Interviewer: How does an antibody grip a surface where arginines, glutamates and exposed hydrophobic side chains sit side by side? That is the problem on this DUF2141 domain-containing protein from Pseudomonadota.

Target: MKRLAILAMLLIATYTQAGELKLELYGQGLAGSQIRVAVYSANAPEQFPRGEKFYRGTASEASSDRLIVLLPDLPSGRYAVAVYADNNRNGRLDRNFLGVPTEIYGFSNNARGRFGPPGFAEAAFELGDGTVAQSIHLK

Starting Fv: VH: QVQLVQSGAEVKKPGASVKVSCKAFGYTFTDYVLHWVRQAPGQGLEWVGWINALDGETRYAQKFQGRVTMTRDTSISTAYMELSRLRSDDTAVYYCARFLNMWYDSFPSWGQGTMVTVSS VL: DIQMTQSPSSVSASVGDRVTIACQASQYIINGLNWYQQRPGKAPQLLIYAASYLASGVPSRFSGSGSGTDFTLTINSLQPEDFATYYCQQSFSDPFTFGGGTKLEIK

Co-folded model of the target and the binder:
């Protein structure tokens, strides 16, 4: 009785500590591309958005200039998101000879850097045990 | 942890074909692009091509165009590279590598390699 | 195709030495340059990405520098386990290309 109740309470507490991220992605040129998403956690903010140690990555097909991506089972905490449209399917954000991206991209909070990507703090948002929406304009 | 496990060594005669497999563990297979790189004995690394695991799109290095075919089976998280009309200079270790990209491109994870020997 | 030229092709050094390996791209690649270590009989392992960022788990005695066309890998205080071949690789444009390698031999 007591051991079974303790186990059930631990399992319930574990499941109530996770949330869902809903990404509402849009932009001219989204349709027909693979949309690549990288989710970074506050555990390694220096990794955002350049580093290899992101918390979760996904790839999805976009059939229109608008796409909804659902990311369930994220532990409660702070996150930042980077997203780009991979047009030629090579799995990278393509750049011209000046180093300027030739594919559309975006970040959570619609954050933008002046001469490069934004830092974690500008793109960061809180995720609790509910659903948090992030609307991101890729351009 | 990310792990790429390749099929065992192969010995082939000139003119034959070989098919090397690469099974992925520790990540969602369809979310990444896999590359194939080879290394002849005592030589450097040579890029063969890539396959997009989500849609099966491929790109091959020019020297392999028409002889290499890359495929995947998403139900078992496995990529394949088939090289046909083998010649002795195709003798090499063939590696699969997971391409990691958001802002910068790299290969942080490699298979153990598959030795393919082509001898008469 | 972007050609990658490494120098030297081999180097002999003692434990505790500082070793520098050069890599030159045939065109401007900004910082799209990676370094790999390959020990005998093993697959390559990522050391440095984007010219200067240490990969996860790589000792701090390794460092990368440079941008544009000229890049350098430096190993401070060489250790016995650093006996290997080192490759640079450009990740700026397809097809990705590797340098010819630098074999590091311990005296």
């Amino acid at each position: 009785m007591k051991r079974l109740a303790i186990l059930a309470m631990l399992l319930i507490a574990t499941y109530t500590q996770a949330g869902e991220l809903k990404l509402e992605l849009y932009g001219q040129g989204l349709a027909g591309s693979q949309i690549r998403v990288a989710v970074y956690s506050a555990n390694a903010p220096e990794q955002f958005p350049r580093g290899e140690k992101f918390y979760r990555g996904t790839a999805s097909e976009a059939s229109s200039d608008r796409l909804i991506v659902l990311l369930p089972d994220l532990p409660s905490g702070r996150y930042a998101v980077a997203v780009y449209a991979d047009n030629n399917r090579n799995g990278r954000l393509d750049r011209n000879f000046l180093g300027v991206p030739t594919e559309i991209y975006g970040f959570s909070n619609n954050a933008r850097g002046r001469f490069g990507p934004p830092g974690f703090a500008e793109a960061a948002f809180e995720l609790g045990d509910g659903t948090v929406a992030q609307s991101i304009h890729l351009k | 942890q990310v792990q790429l496990v390749q099929s065992g060594a192969e010995v082939k005669k000139p003119g034959a074909s070989v098919k090397v497999s690469c099974k992925a563990f520790g990540y969602t297979f369809t979310d990444y692009v896999l590359h194939w790189v080879r290394q002849a004995p005592g030589q450097g690394l040579e890029w063969v091509g890539w396959i997009n695991a989500l849609d099966g799109e491929t790109r091959y290095a020019q020297k392999f165009q028409g002889r290499v075919t890359m495929t995947r089976d998403t139900s078992i998280s496995t990529a394949y590279m088939e090289l046909s009309r083998l010649r002795s200079d195709d003798t090499a270790v063939y590696y699969c590598a997971r391409f990691l990209n958001m802002w910068y491109d790299s290969f942080p994870s490699w298979g153990q390699g598959t030795m393919v020997t082509v001898s008469s | 195709d972007i050609q990658m030229t490494q120098s030297p092709s081999s180097v002999s050094a003692s434990v505790g030495d500082r070793v520098t390996i050069a890599c030159q791209a045939s065109q401007y690649i900004i910082n799209g340059l990676n370094w790999y270590q390959q020990r005998p009989g093993k697959a390559p392992q990522l050391l440095i990405y984007a010219a200067s960022y240490l990969a996860s788990g790589v000792p701090s005695r390794f460092s990368g520098s440079g941008s544009g066309t000229d890049f350098t890998l430096t190993i401070n205080s060489l250790q016995p386990e650093d006996f290997a071949t080192y490759y640079c690789q450009q990740s700026f444009s397809d097809p990705f290309t590797f340098g010819g390698g630098t074999k590091l031999e311990i005296k």

Designer: All structures and outcomes here come from comparing predicted interfaces, not from measurement. Numbering is sequential along each chain. HC and LC mark the antibody's heavy and light chains; unprefixed residues are the target's.

Interviewer: The first round is HC V33E, in CDR-H1. The valine grazes R36, R89, N90 and G91. What happens?

Designer: Predicted affinity is far lower, and no reliable pose emerges. Despite the nearby arginines, this position may be too enclosed for a charge.

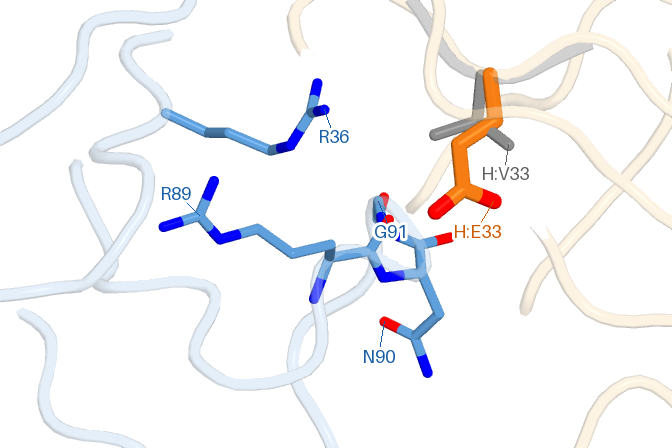
HC V33E overlaid on the earlier pose near R36, R89, N90 and G91, with the old side chain gray, the new orange and target residues blue. These views use one predicted model apiece and draw its polar contacts as dashes; the text follows the consensus of the predictions, so the two can differ.

Interviewer: What about HC F99R + LC S93T? The CDR-H3 phenylalanine rests on G91 and R92, while the serine brushes R92.

Designer: The modelled interface deteriorates sharply, leaving the antibody's placement uncertain. An arginine facing R92 could be repelled, though neither change is tested alone.

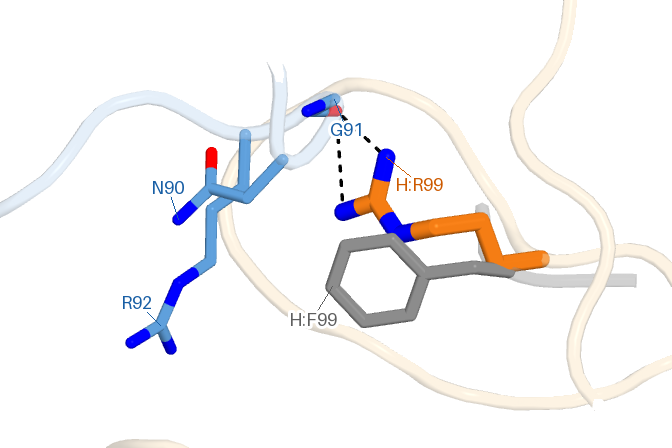
HC F99R with N90, G91 and R92.

Interviewer: And HC D31L + HC Y104D? The aspartate lies against G57 and T58 and hydrogen-bonds to R36 and A59; the tyrosine leans on R50.

Designer: That is predicted to weaken binding, so the starting design remains our template. Leucine reaches F54 but loses the A59 hydrogen bond, and HC D104 gives up R50. Either loss could matter.

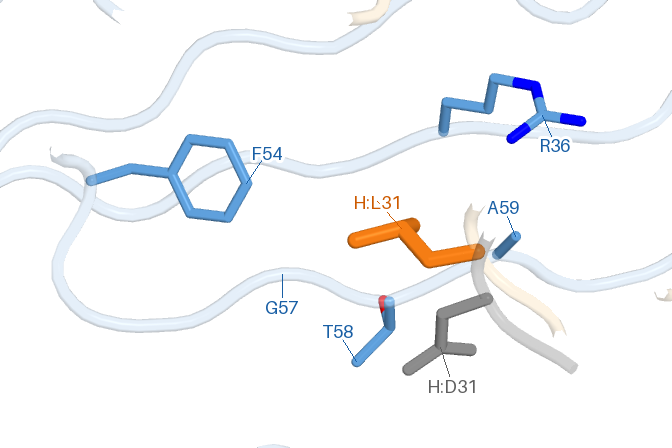
HC D31L among R36, F54, G57, T58 and A59.

Interviewer: LC N31D changes a CDR-L1 residue with no consistent target contact. Does it matter?

Designer: Predicted affinity is higher, and this becomes the template. The aspartate forms a salt bridge with R50, which apparently outweighs the loss of CDR-H3 contacts with Y84 and R95.

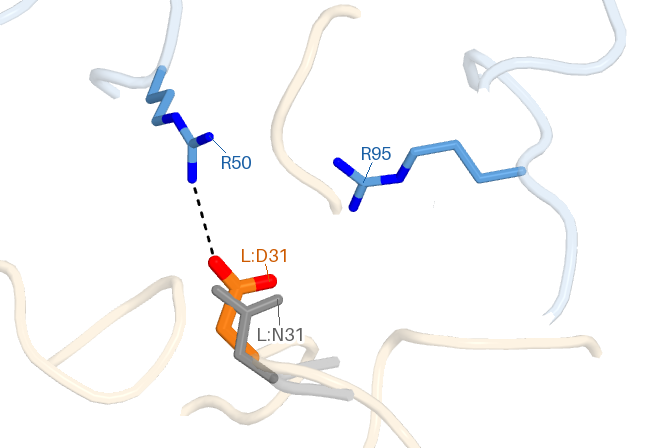
LC N31D with R50 and R95.

Interviewer: Next is HC D55S + HC Y104N. The CDR-H2 aspartate pairs with R89 but sits near E61, and the tyrosine lies against R50.

Designer: The modelled interface improves, and both changes are kept. Serine gives up the salt bridge but removes a like-charge encounter with E61, while asparagine hydrogen-bonds to the R50 backbone. Either could explain the gain.

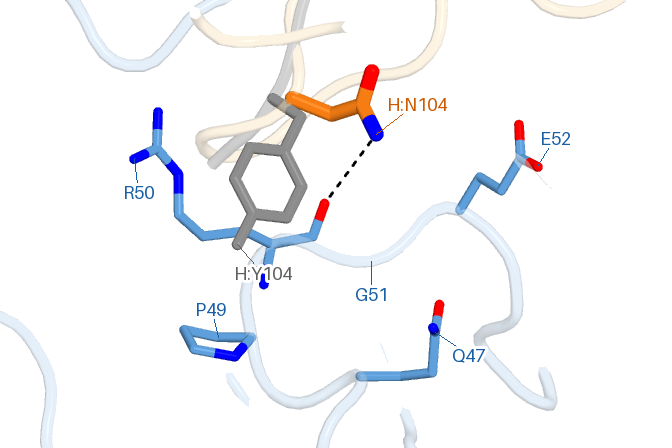
HC Y104N near Q47, P49, R50, G51 and E52.

Interviewer: How about HC W50E + LC D31E? The CDR-H2 tryptophan covers R89 and N90, and the aspartate now bridges R50 and R95.

Designer: It is a poorer predicted binder. LC E31 keeps both salt bridges, whereas HC E50 only skims N90. Lost aromatic packing is the likelier cause.

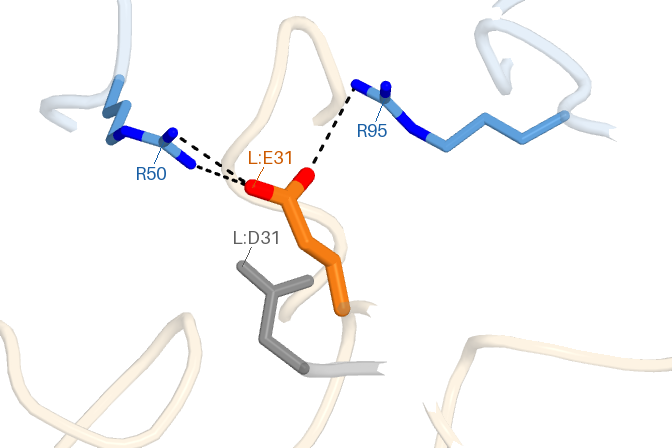
LC D31E with R50 and R95.

Interviewer: And HC D31S + HC W50E? That replaces the same tryptophan, plus the aspartate touching R36, G57, T58 and A59.

Designer: Predicted affinity is lower. Serine preserves the local hydrogen bonds, but glutamate hardly engages R89 and N90, and LC D31 loses its R50 bridge. Both rounds suggest that charge cannot substitute for this tryptophan's broad face.

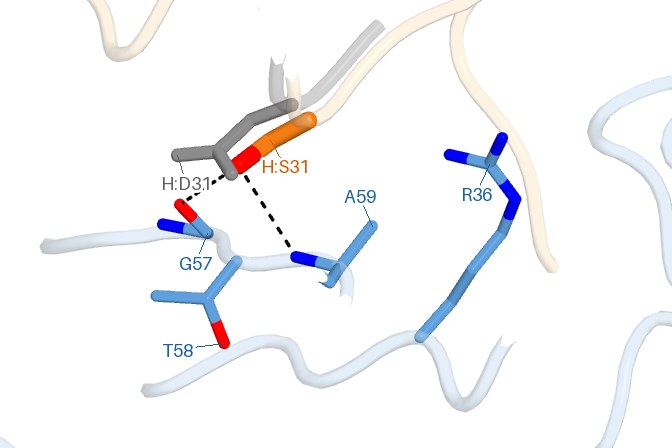
HC D31S beside R36, G57, T58 and A59.

Interviewer: Take HC L54V + LC S56R. The CDR-H2 leucine spans Q34, A59, S60 and E61. The CDR-L2 serine touches K53 and bonds to E52 through its backbone.

Designer: The pair is predicted to weaken binding greatly. Valine scarcely reaches Q34 and E61, and arginine trades the E52 bond for a salt bridge with E46. That bridge seemingly cannot repay the losses.

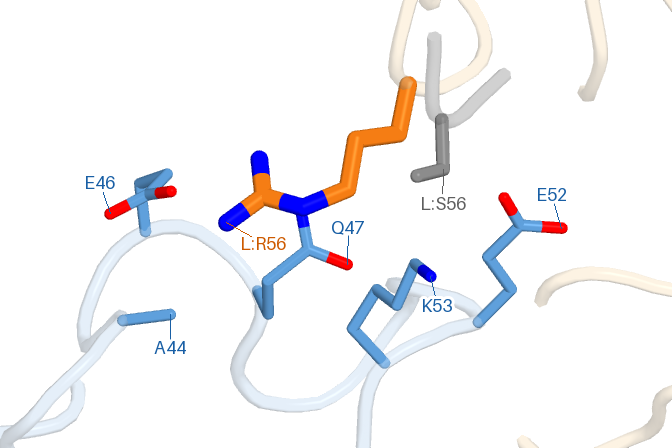
LC S56R near E46, Q47, E52 and K53.

Interviewer: What of HC F99S + LC D94S? The phenylalanine sits on G91 and R92, and the CDR-L3 aspartate forms a salt bridge with R92.

Designer: It is a far poorer predicted binder, with no dependable pose. Stripping both a packing partner and a countercharge from R92 is a plausible cause.

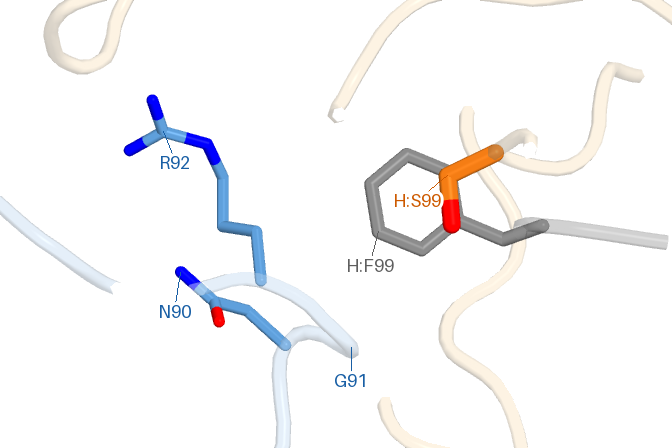
HC F99S with N90, G91 and R92.

Interviewer: Then HC D31N + HC N101F? The aspartate meets R36 and G57 through A59; the CDR-H3 asparagine lightly touches R36, F54, Y84 and G91.

Designer: Predicted affinity is about the same, so the template stays. HC N31 keeps the hydrogen bonds, and phenylalanine settles against R36, V37, A38, F54 and Y84. The contacts don't explain why that extra packing brings no net gain.

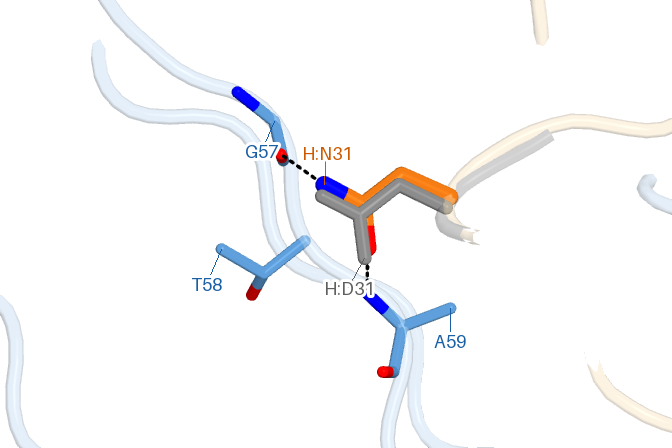
HC D31N beside G57, T58 and A59.

Interviewer: How does HC L100V + LC F96Q fare? The leucine contacts E52 and F54, and the phenylalanine R92.

Designer: The modelled interface holds roughly level, and neither change is kept. Valine retains both partners, while glutamine largely lets go of R92. A regained hydrogen bond from HC N101 to Y84 may compensate.

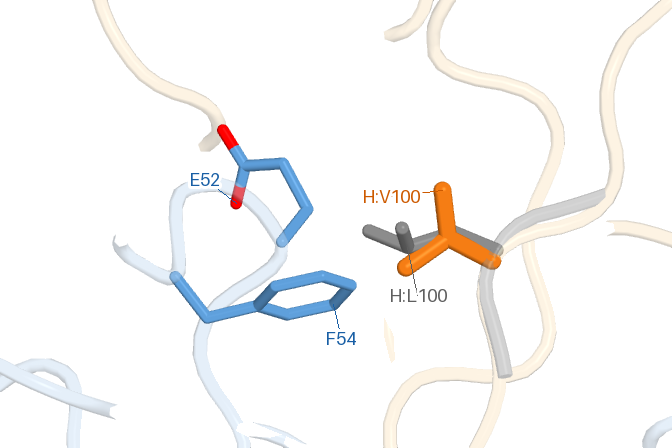
HC L100V with E52 and F54.

Interviewer: Consider LC I30Y + LC S91D. The isoleucine skims the loop from R95 to G99, and the serine's backbone bonds to R92.

Designer: Predicted affinity is much lower, with no trustworthy pose to inspect. Tyrosine may crowd the loop, or aspartate may bury a charge.

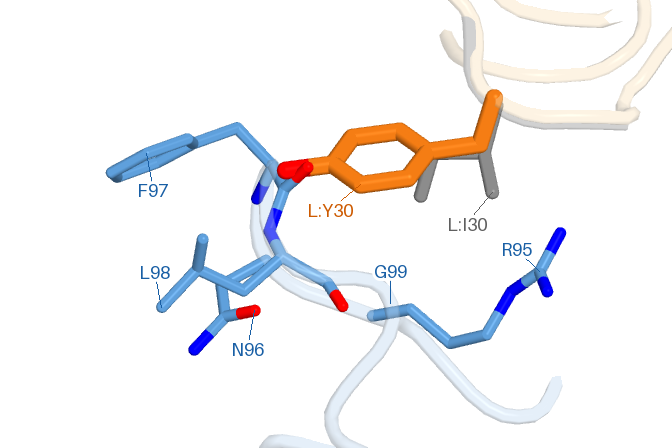
LC I30Y overlaid on the earlier pose, beside R95 through G99.

Interviewer: And HC L54T + HC N101F? The leucine covers Q34 and A59 through E61, while the asparagine loosely contacts R36, F54, Y84 and G91.

Designer: The modelled interface deteriorates badly. Threonine hydrogen-bonds to Q34 but abandons the rest of that patch. Phenylalanine packs much as it does in its neutral round, so losing the leucine is probably responsible.

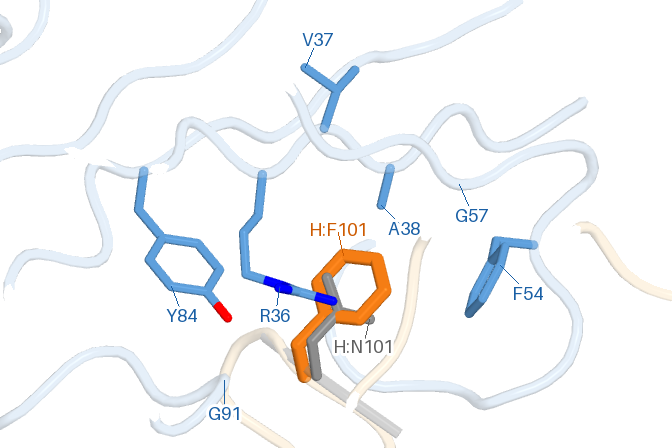
HC N101F among R36, V37, A38, F54 and Y84.

Interviewer: What about HC W103M + LC I30V? The CDR-H3 tryptophan nestles against P49, R50, L93 and F107, with a backbone bond to R50. The isoleucine brushes R95 through G99.

Designer: This is predicted to strengthen binding and becomes the template. Methionine keeps those contacts except F107, and valine fits against R95 and G99. LC Y49 gains a hydrogen bond to E52, although LC S91 and LC F92 lose theirs to R92. Smaller side chains may let the loops settle differently, but neither change can take sole credit.

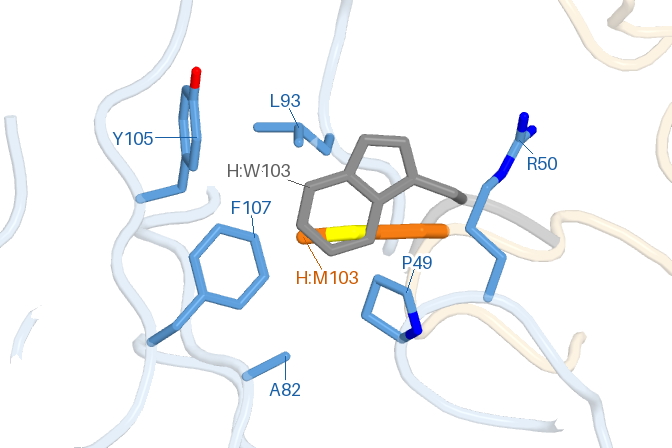
HC W103M among P49, R50, L93 and F107.

Interviewer: Which design comes out best overall?

Designer: That one, a far better predicted binder than the start, with a confidently modelled interface. It carries HC D55S + HC W103M + HC Y104N + LC I30V + LC N31D.

Final Fv: VH: QVQLVQSGAEVKKPGASVKVSCKAFGYTFTDYVLHWVRQAPGQGLEWVGWINALSGETRYAQKFQGRVTMTRDTSISTAYMELSRLRSDDTAVYYCARFLNMMNDSFPSWGQGTMVTVSS VL: DIQMTQSPSSVSASVGDRVTIACQASQYIVDGLNWYQQRPGKAPQLLIYAASYLASGVPSRFSGSGSGTDFTLTINSLQPEDFATYYCQQSFSDPFTFGGGTKLEIK

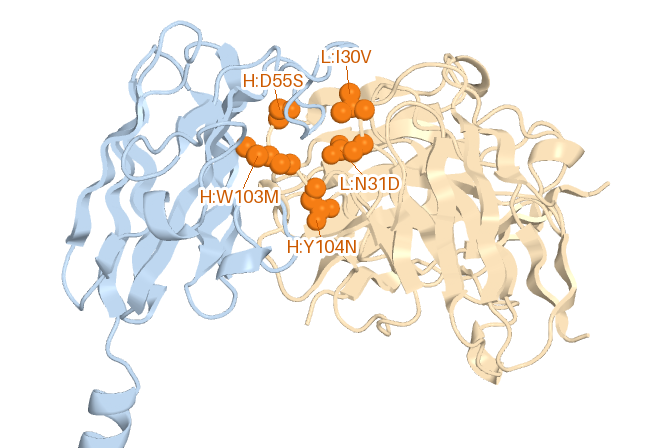
The final complex, with the target pale blue, the antibody pale orange and changed side chains as orange spheres.

Interviewer: So what does this target want from a binder?

Designer: The predictions favor an acid at LC 31, facing R50 and R95, but aromatic packing on other arginines: HC W50 on R89, and HC F99 on R92 with LC D94 as countercharge. They favor leucine's reach at HC 54 and a small hydrogen-bonding residue at HC 31. They also favor a small neutral residue at HC 55, methionine at HC 103, asparagine at HC 104 and a compact hydrophobe at LC 30.

They disfavor glutamate at HC 33, shortening HC L54, and replacing those aromatics with charges. Most of these preferences rest on paired changes, so they remain inferences. The single changes give the clearest lesson: an added acid can raise predicted affinity, but nearby arginines alone do not ensure it.